Target, a SET domain-containing protein from Brevibacillus: MLRIEYIEGKGRGVIAAKNIKQGTIIERSPVIVIPQNEIPYIFNTVLINYSFSWGSNETAIALGCGSLYNHSYHPNATYYTRIDDMCIVFQALENIQAGQEITIDYGWHPNAFVWE

Starting minibinder: SEEGLENFFAQFPKAMRLLYDYYENQLRQAGGDKEERKAILEQFEEIKEGMVERFAKRFMRDFLGIDN

In silico complex, binder last:
């Protein structure tokens, strides 16, 4: 069970409504896939803040709570895509207590991008 | 707050990764076509500039109290 709450300084976040054991599938979030030719239209909109990489050349917006998980460098959850099922799966990396925020690592370091 | 700043500054690099990944794919698909590559890089630079501006404005508003 999940709850969406406003978290001071972070906007909305996803909170565990009950204890979640390590390894539990927290959510299978259906996605809206943005085809490659439409992606340039979202970079300068709010949608970029809710987007995930999808496949080799697309992006996706996750429904349910999927696009609302906040970042931590010490996350208690991870996620992975299921292309054939059109969803993103969120899974507990450790035991999560009721009332704790569920966080993921957005997956890169601040100075990682260099053009060749 | 420290957590709020961490969360905010994770969003911009995430967005930039998506931008770089998209345009790297576009350049790869263009191969050696000089005109196509030029058009791709021009679009990339224009969009990147807009994204940087939007993020800077949001930071000033949300963490410095400066609204334009």
């Amino acid at each position: 069970m999940l709850r969406i709450e406003y978290i001071e300084g972070k906007g909305r976040g996803v909170i565990a409504a009950k204890n979640i054991k390590q390894g539990t599938i927290i959510e299978r979030s259906p996605v809206i896939v943005i085809p490659q030719n439409e992606i340039p239209y979202i970079f300068n909109t709010v949608l970029i803040n809710y987007s995930f990489s999808w496949g080799s050349n697309e992006t996706a917006i996750a429904l349910g709570c999927g696009s609302l998980y906040n970042h931590s460098y010490h996350p208690n959850a991870t996620y992975y895509t299921r292309i054939d099922d059109m969803c993103i799966v969120f899974q507990a990396l450790e035991n999560i207590q009721a009332g704790q925020e569920i966080t993921i690592d957005y997956g890169w370091h601040p100075n990682a991008f260099v053009w060749e | 707050s420290e957590e709020g700043l961490e969360n905010f500054f994770a969003q911009f690099p995430k967005a930039m990764r998506l931008l770089y990944d998209y345009y790297e794919n576009q350049l790869r698909q263009a191969g050696g076509d000089k005109e196509e590559r030029k058009a791709i890089l021009e679009q990339f630079e224009e969009i990147k500039e807009g994204m940087v501006e939007r993020f800077a404005k949001r930071f000033m508003r949300d963490f410095l109290g400066i609204d334009n």

All structures and changes in binding described here are computational predictions, with nothing measured in the lab.

## Trial 1: Y20F

Q: The starting design is the first template. What happens when Y20F removes the hydroxyl from Tyr20 in its first helix?

A: The variant underperforms in silico and is set aside. Phe20 lies against target Phe113 and Trp115, just as tyrosine does, but backbone hydrogen bonds disappear elsewhere: from binder Pro13 to target Trp108, and from binder Ile47 and Met51 to target Asn44. A shift in how the binder sits may be responsible.

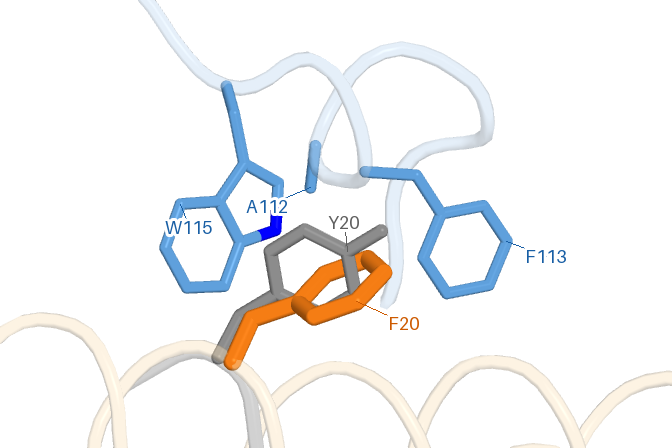
Y20F beside target Ala112, Phe113 and Trp115, with the old side chain in gray, the new one in orange and target residues in blue. Here and below, any dashes link polar atoms that lie close in one sampled model; a bond that most other predictions lack is treated as absent in the text.

## Trial 2: R17Q

Q: R17Q replaces a charged side chain in the binder's first helix with a shorter, neutral one. How does it fare?

A: The mutation is predicted to be harmless, with no gain, so the template keeps Arg17. Arginine rests on target Trp108, whereas glutamine only grazes target Ala112. The arginine contact therefore seems dispensable.

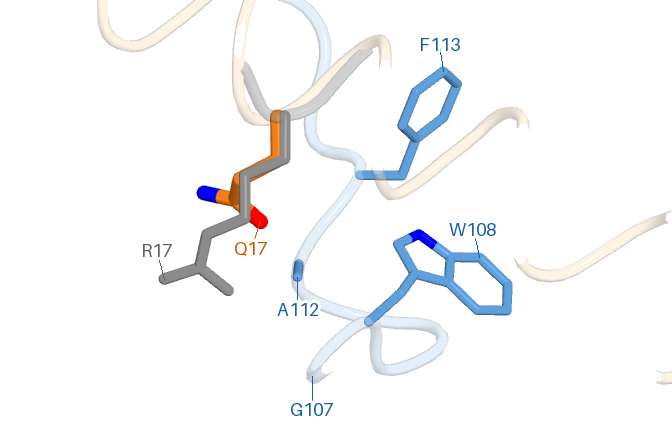
R17Q near target Trp108, Ala112 and Phe113.

## Trial 3: N7W

Q: What follows when N7W puts a large aromatic ring early in the binder's first helix?

A: It is predicted to be harmful, and Asn7 stays. The asparagine fits against target Lys10 and Asn70, hydrogen bonding to Asn70 and the backbone of His71. The variant cannot be placed reliably, so its contacts are unknown. Tryptophan is plausibly too bulky for this polar site and unable to reproduce the amide's bonding.

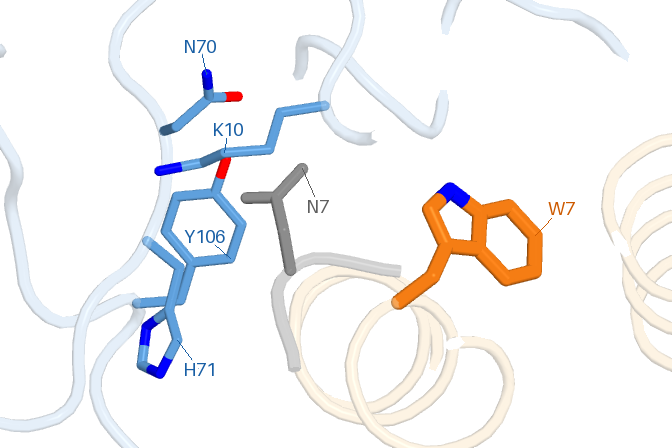
N7W overlaid on the template's pose, among target Lys10, Asn70, His71 and Tyr106.

## Trial 4: L18S

Q: L18S makes position 18, in the binder's first helix, small and polar. What is the effect?

A: This design underperforms the template by a wide margin in silico and is dropped. Leu18 nestles against target Ile48, Ser51 and Ser53, while the serine variant has no dependable modelled arrangement. Serine probably lacks the nonpolar bulk to fill that space.

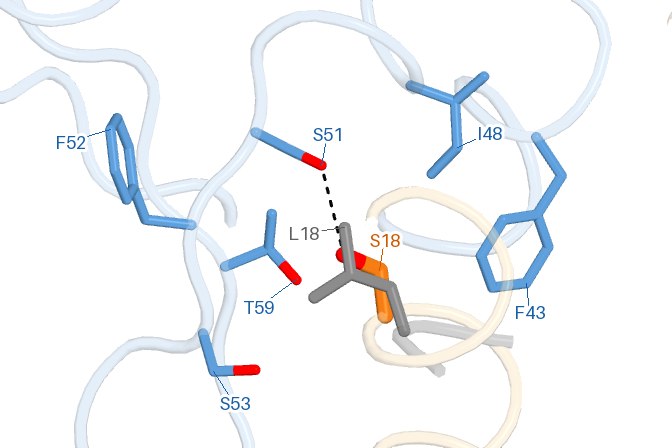
L18S with target Phe43, Ile48, Ser51 and Ser53.

## Trial 5: P13K

Q: How does the design respond to P13K, which swaps a proline within the binder's first helix for lysine?

A: It greatly outperforms the template in silico and takes its place. Lys13 touches target Trp108 and Pro110 as proline does, though the backbone hydrogen bond to Trp108 is lost. Elsewhere, binder Glu6 gains contact with target His71, and binder Arg58 forms a hydrogen bond to target Asn49. Proline lacks the backbone NH that a regular helix needs, so its removal may let the binder settle better along the site.

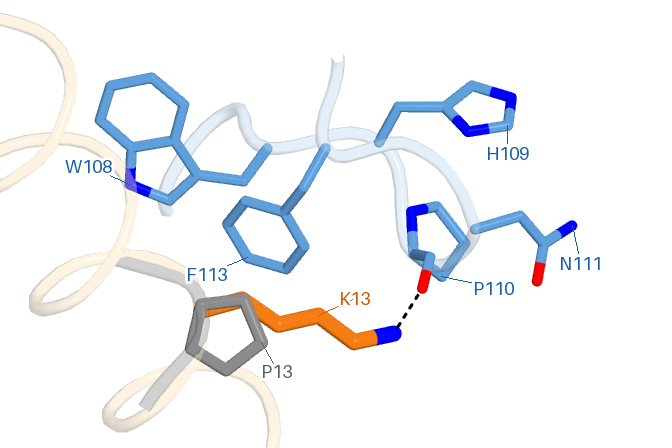
P13K next to target Trp108, Pro110 and Phe113.

## Trial 6: K14F

Q: With Lys13 in place, K14F turns its neighbour in the binder into phenylalanine. What results?

A: The mutation is predicted to be harmful and is not kept. Lys14 lies along target Tyr106 and hydrogen bonds to the backbone of Asn49 and Ser51. Phe14 meets target Phe52 and Tyr106, but its ring cannot donate such bonds, which likely explains the decline. Binder Met16 also loses target Phe113, and binder Leu18 loses target Ile48.

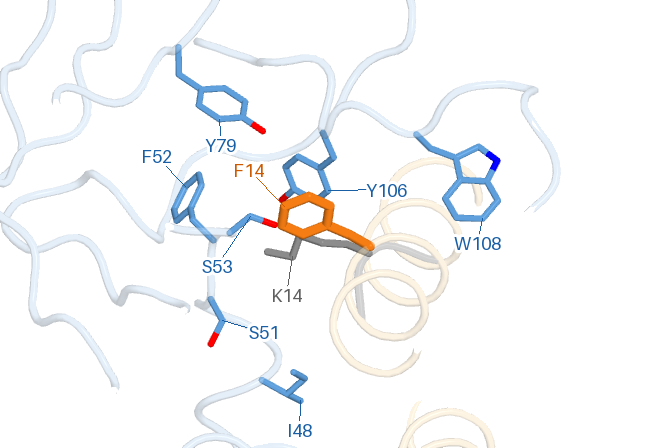
K14F among target Ser51, Phe52 and Tyr106.

## Trial 7: L18I

Q: L18I moves the branch point of the binder's Leu18 side chain. How does that compare with the template?

A: The two perform about equally in silico, and leucine is retained. Ile18 keeps target Ile48 and Ser51 and trades Ser53 for Phe43. Binder Lys14 loses its bond to target Asn49, and binder Met16 its contact with target Phe113. Taken with L18S, this suggests that hydrophobic bulk matters more here than exact shape.

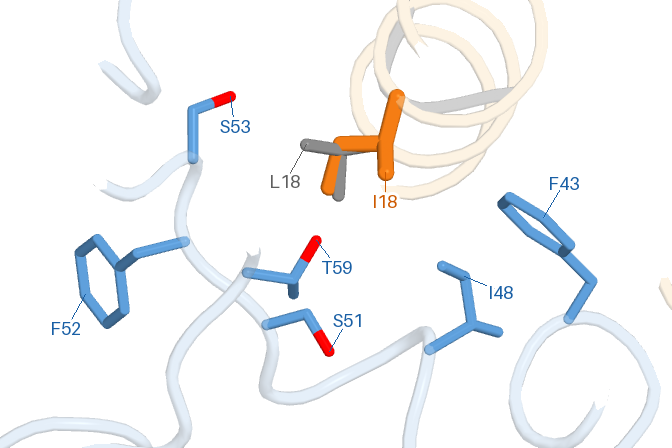
L18I facing target Phe43, Ile48, Ser51 and Ser53.

## Trial 8: E6Q

Q: What does E6Q do by removing a negative charge near the start of the binder's first helix?

A: It is predicted to be neutral, leaving the template unchanged. Glu6 contacts target His71 and Tyr73 and hydrogen bonds to the Tyr73 backbone, while Gln6 simply leans on Tyr73. Binder Met16 and Tyr20 also part from target Phe113 and Trp115, respectively. None of the lost interactions appears essential.

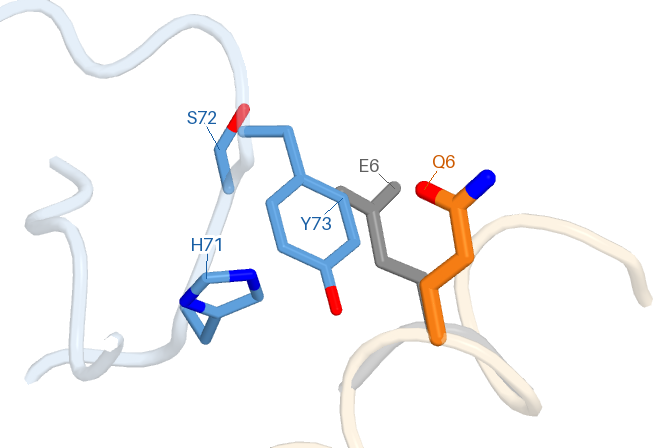
E6Q alongside target His71, Ser72 and Tyr73.

## Trial 9: L19F

Q: L19F exchanges leucine for an aromatic residue in the binder's first helix. What is the outcome?

A: The mutation is predicted to be helpful, and the template now carries P13K/L19F. Both side chains sit against target Phe43, but a flat ring may pair with that aromatic surface more closely. The gain comes despite binder Met16, Arg17 and Tyr20 losing their respective contacts with target Phe113, Trp108 and Trp115.

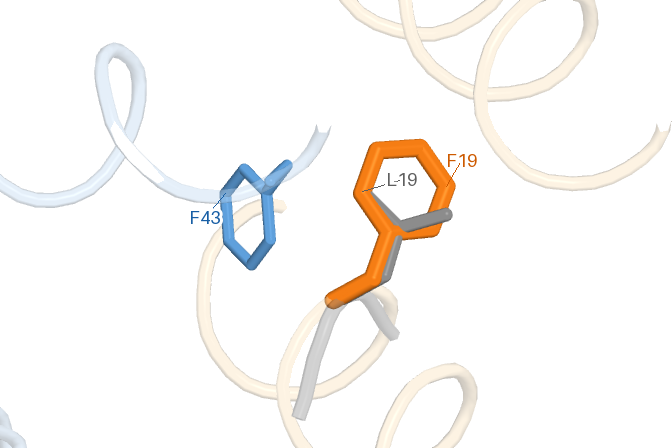
L19F beside target Phe43.

## Trial 10: K13F

Q: What happens when K13F places phenylalanine at binder position 13?

A: Performance is essentially unchanged in silico, so Lys13 remains. In this template lysine contacts target Trp108, and phenylalanine reaches Phe113 as well. Binder Met16, Arg17 and Tyr20 also recover the contacts lost in the previous trial. Covering more of this part of the target apparently adds little.

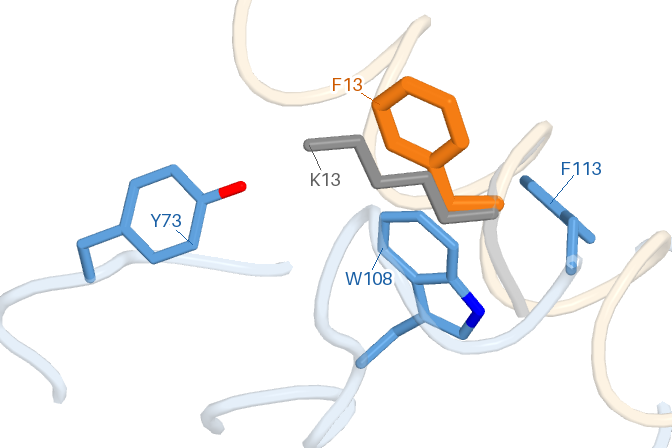
K13F with target Tyr73, Trp108 and Phe113.

## Trial 11: F19W

Q: F19W enlarges the aromatic ring at binder position 19. How does the variant do?

A: It underperforms in silico, and the template keeps Phe19. Tryptophan still meets target Phe43, but the backbone hydrogen bond from binder Ile47 to target Asn44 is lost. The larger ring may nudge the second helix out of position. Phenylalanine seems to fit better than either the smaller leucine or the larger tryptophan.

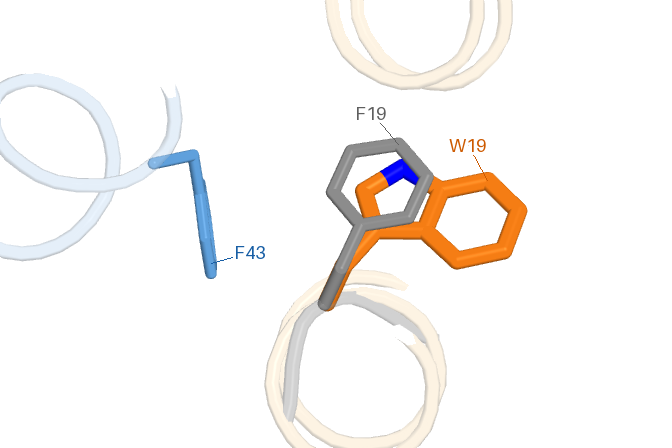
F19W next to target Phe43.

## Trial 12: E6P

Q: E6P introduces proline near the beginning of the binder's first helix. What follows?

A: The change is predicted to be harmless, though it is not adopted. Pro6 only brushes target His71, giving up glutamate's closer contact there and its packing and hydrogen bond with target Tyr73. As with E6Q, these look expendable. Proline may be easier to accommodate here than at position 13 because helices tolerate it best near their start.

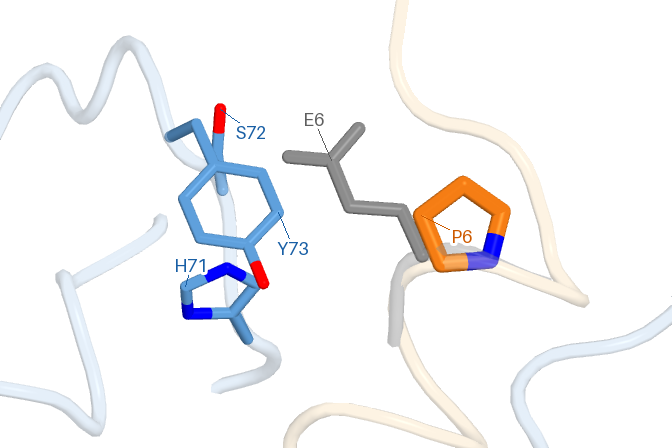
E6P near target His71, Ser72 and Tyr73.

## Trial 13: Q43F

Q: In the binder's second helix, Q43F replaces a polar amide with a hydrophobic ring. What is the effect?

A: A harmful one is predicted, so the binder keeps Gln43. Glutamine hardly reaches target Pro40, whereas the new ring makes firm contact with it. The contacts do not explain the decline.

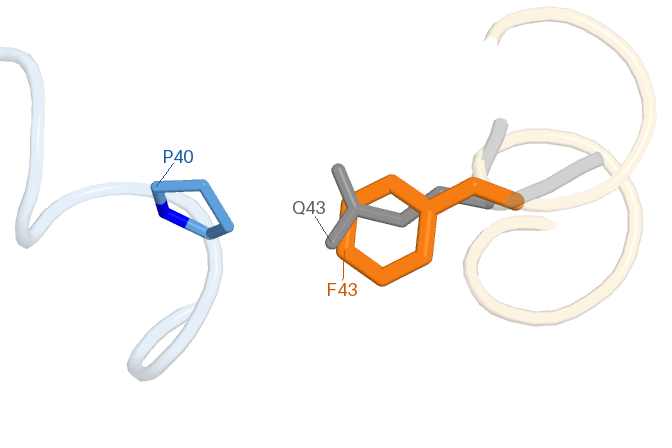
Binder mutation Q43F beside target Pro40.

## Trial 14: E3V

Q: How does E3V, an acidic-to-nonpolar swap near the binder's N-terminus, affect the design?

A: The variant is about level with the template in silico and is not carried forward. Val3 rests against target Lys10, which Glu3 only skims, while binder Arg58 loses its hydrogen bond to target Asn49. These changes may offset each other, or both may be minor.

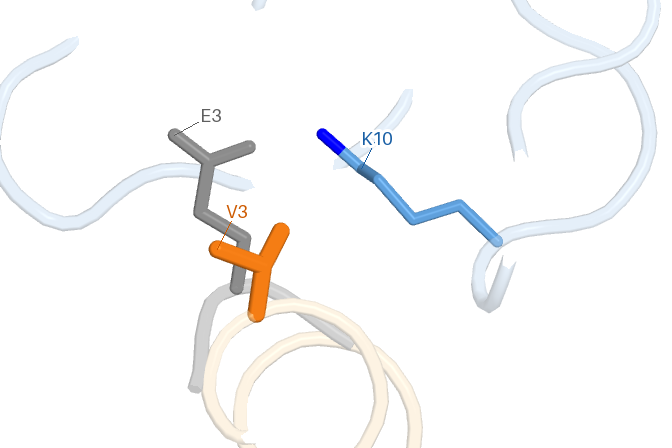
E3V with target Lys10.

## Trial 15: Y22L

Q: Y22L substitutes leucine for a tyrosine late in the binder's first helix. What results?

A: The mutation is predicted to be very harmful, and Tyr22 stays. Both residues contact target Gln36, Ile39, Pro40 and Phe43, but the surroundings change. Binder Leu18 shifts from target Ile48 to Phe43, binder Tyr23 loses target Phe43, and binder Ile47 loses its backbone hydrogen bond to target Asn44. Tyrosine's broad ring probably covers this largely nonpolar helical patch in a way that keeps its neighbours aligned.

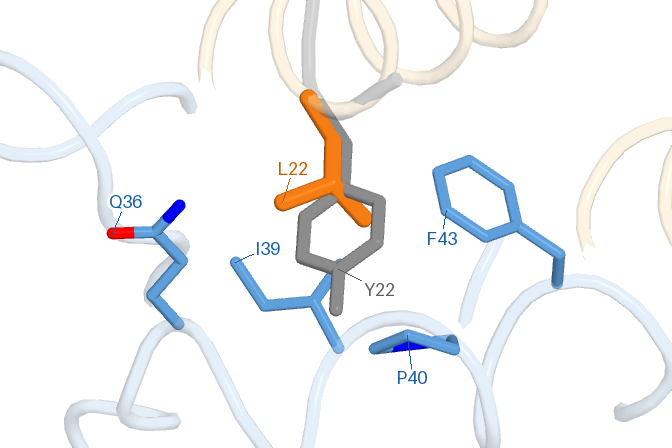
Y22L against target Gln36, Ile39, Pro40 and Phe43.

## Trial 16: R54Y

Q: What does R54Y do by exchanging arginine for tyrosine in the binder's second helix?

A: The resulting design underperforms in silico and is discarded. Arg54 lies across target Asn44 and Thr45. Tyr54 instead hydrogen bonds to target Asn49, and binder Leu18 loses contact with target Ile48. A long, flexible side chain may follow this polar loop better than a rigid ring can.

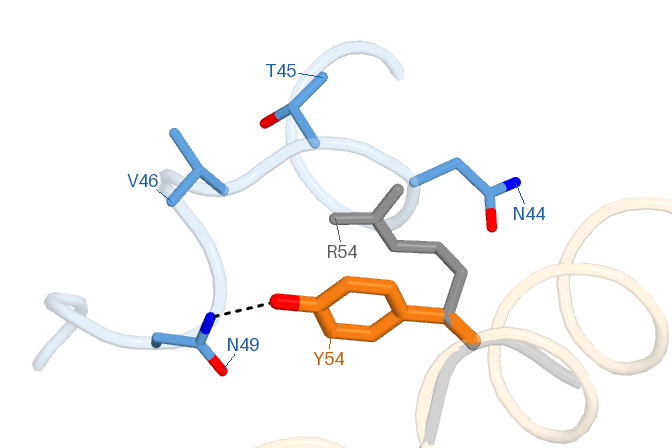
R54Y among target Asn44, Thr45, Val46 and Asn49.

## Trial 17: N25G

Q: N25G removes a side chain toward the end of the binder's first helix. How does it fare?

A: No real difference is predicted, and the template retains Asn25. The asparagine makes only glancing contact with target Gln36 and Asn57, and glycine has no consistent partner. There seems to be little to lose at this edge of the interface.

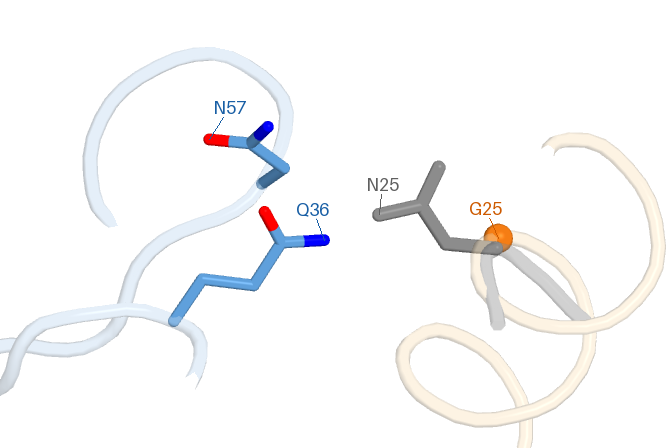
N25G near target Gln36 and Asn57.

## Trial 18: K13Y

Q: What is the outcome when K13Y puts tyrosine at binder position 13?

A: The mutation is predicted to be harmless but no improvement, so Lys13 stays. Tyrosine keeps lysine's contact with target Trp108 and adds Phe113. Since lysine, phenylalanine and tyrosine perform alike, the large gain from P13K probably comes from removing proline.

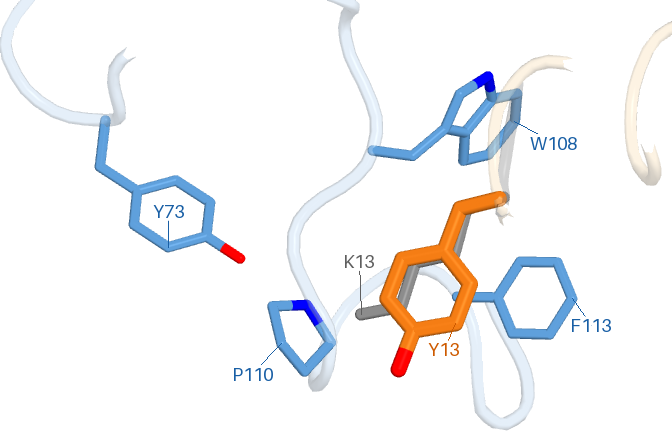
K13Y with target Tyr73, Trp108, Pro110 and Phe113.

## What the target wants

The best design carries P13K/L19F and far outperforms the starting design in silico, with a confidently predicted interface.

Its sequence: SEEGLENFFAQFKKAMRLFYDYYENQLRQAGGDKEERKAILEQFEEIKEGMVERFAKRFMRDFLGIDN

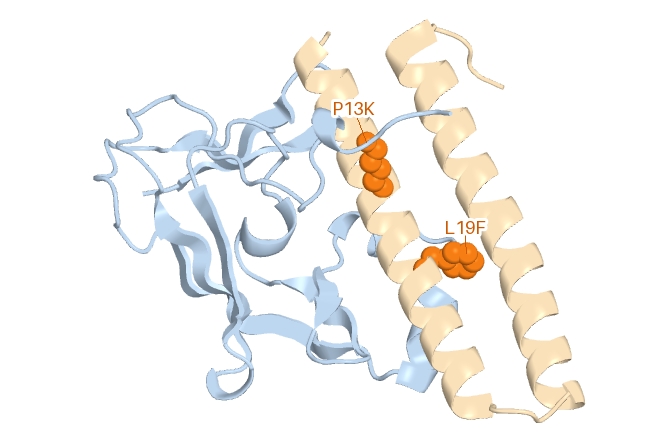
The whole final complex, with the target in pale blue, the binder in pale orange and the side chains of P13K/L19F as orange spheres.

The predictions favor a binder that presents well-fitted hydrophobic side chains to the target surface around Phe43. On the binder, that means tyrosine at 22 against target Gln36, Ile39, Pro40 and Phe43, phenylalanine at 19 against target Phe43, and leucine or isoleucine at 18 against target Ile48 and Ser51. Binder Tyr23, Ile47 and Met51 complete this patch in the model, although no trial mutates them.

Around it, the predictions favor keeping the binder's polar anchors: compact Asn7 bonding to target Asn70 and His71, Lys14 donating a hydrogen bond to the backbone of target Ser51, and flexible Arg54 along target Asn44 and Thr45. Binder position 13 accepts lysine, phenylalanine or tyrosine, and positions 3, 6, 17 and 25 tolerate the mutations tried.

The computed results argue against proline at binder position 13, a small polar residue at 18, leucine at 22, tryptophan at 19, and the aromatic replacements tried at 7, 14, 43 and 54. They also prefer tyrosine to phenylalanine at 20, at least in the starting design. Extra contact with target Phe113 and Trp115 brings no predicted benefit, so the fit around target Phe43 and the polar anchors deserve priority.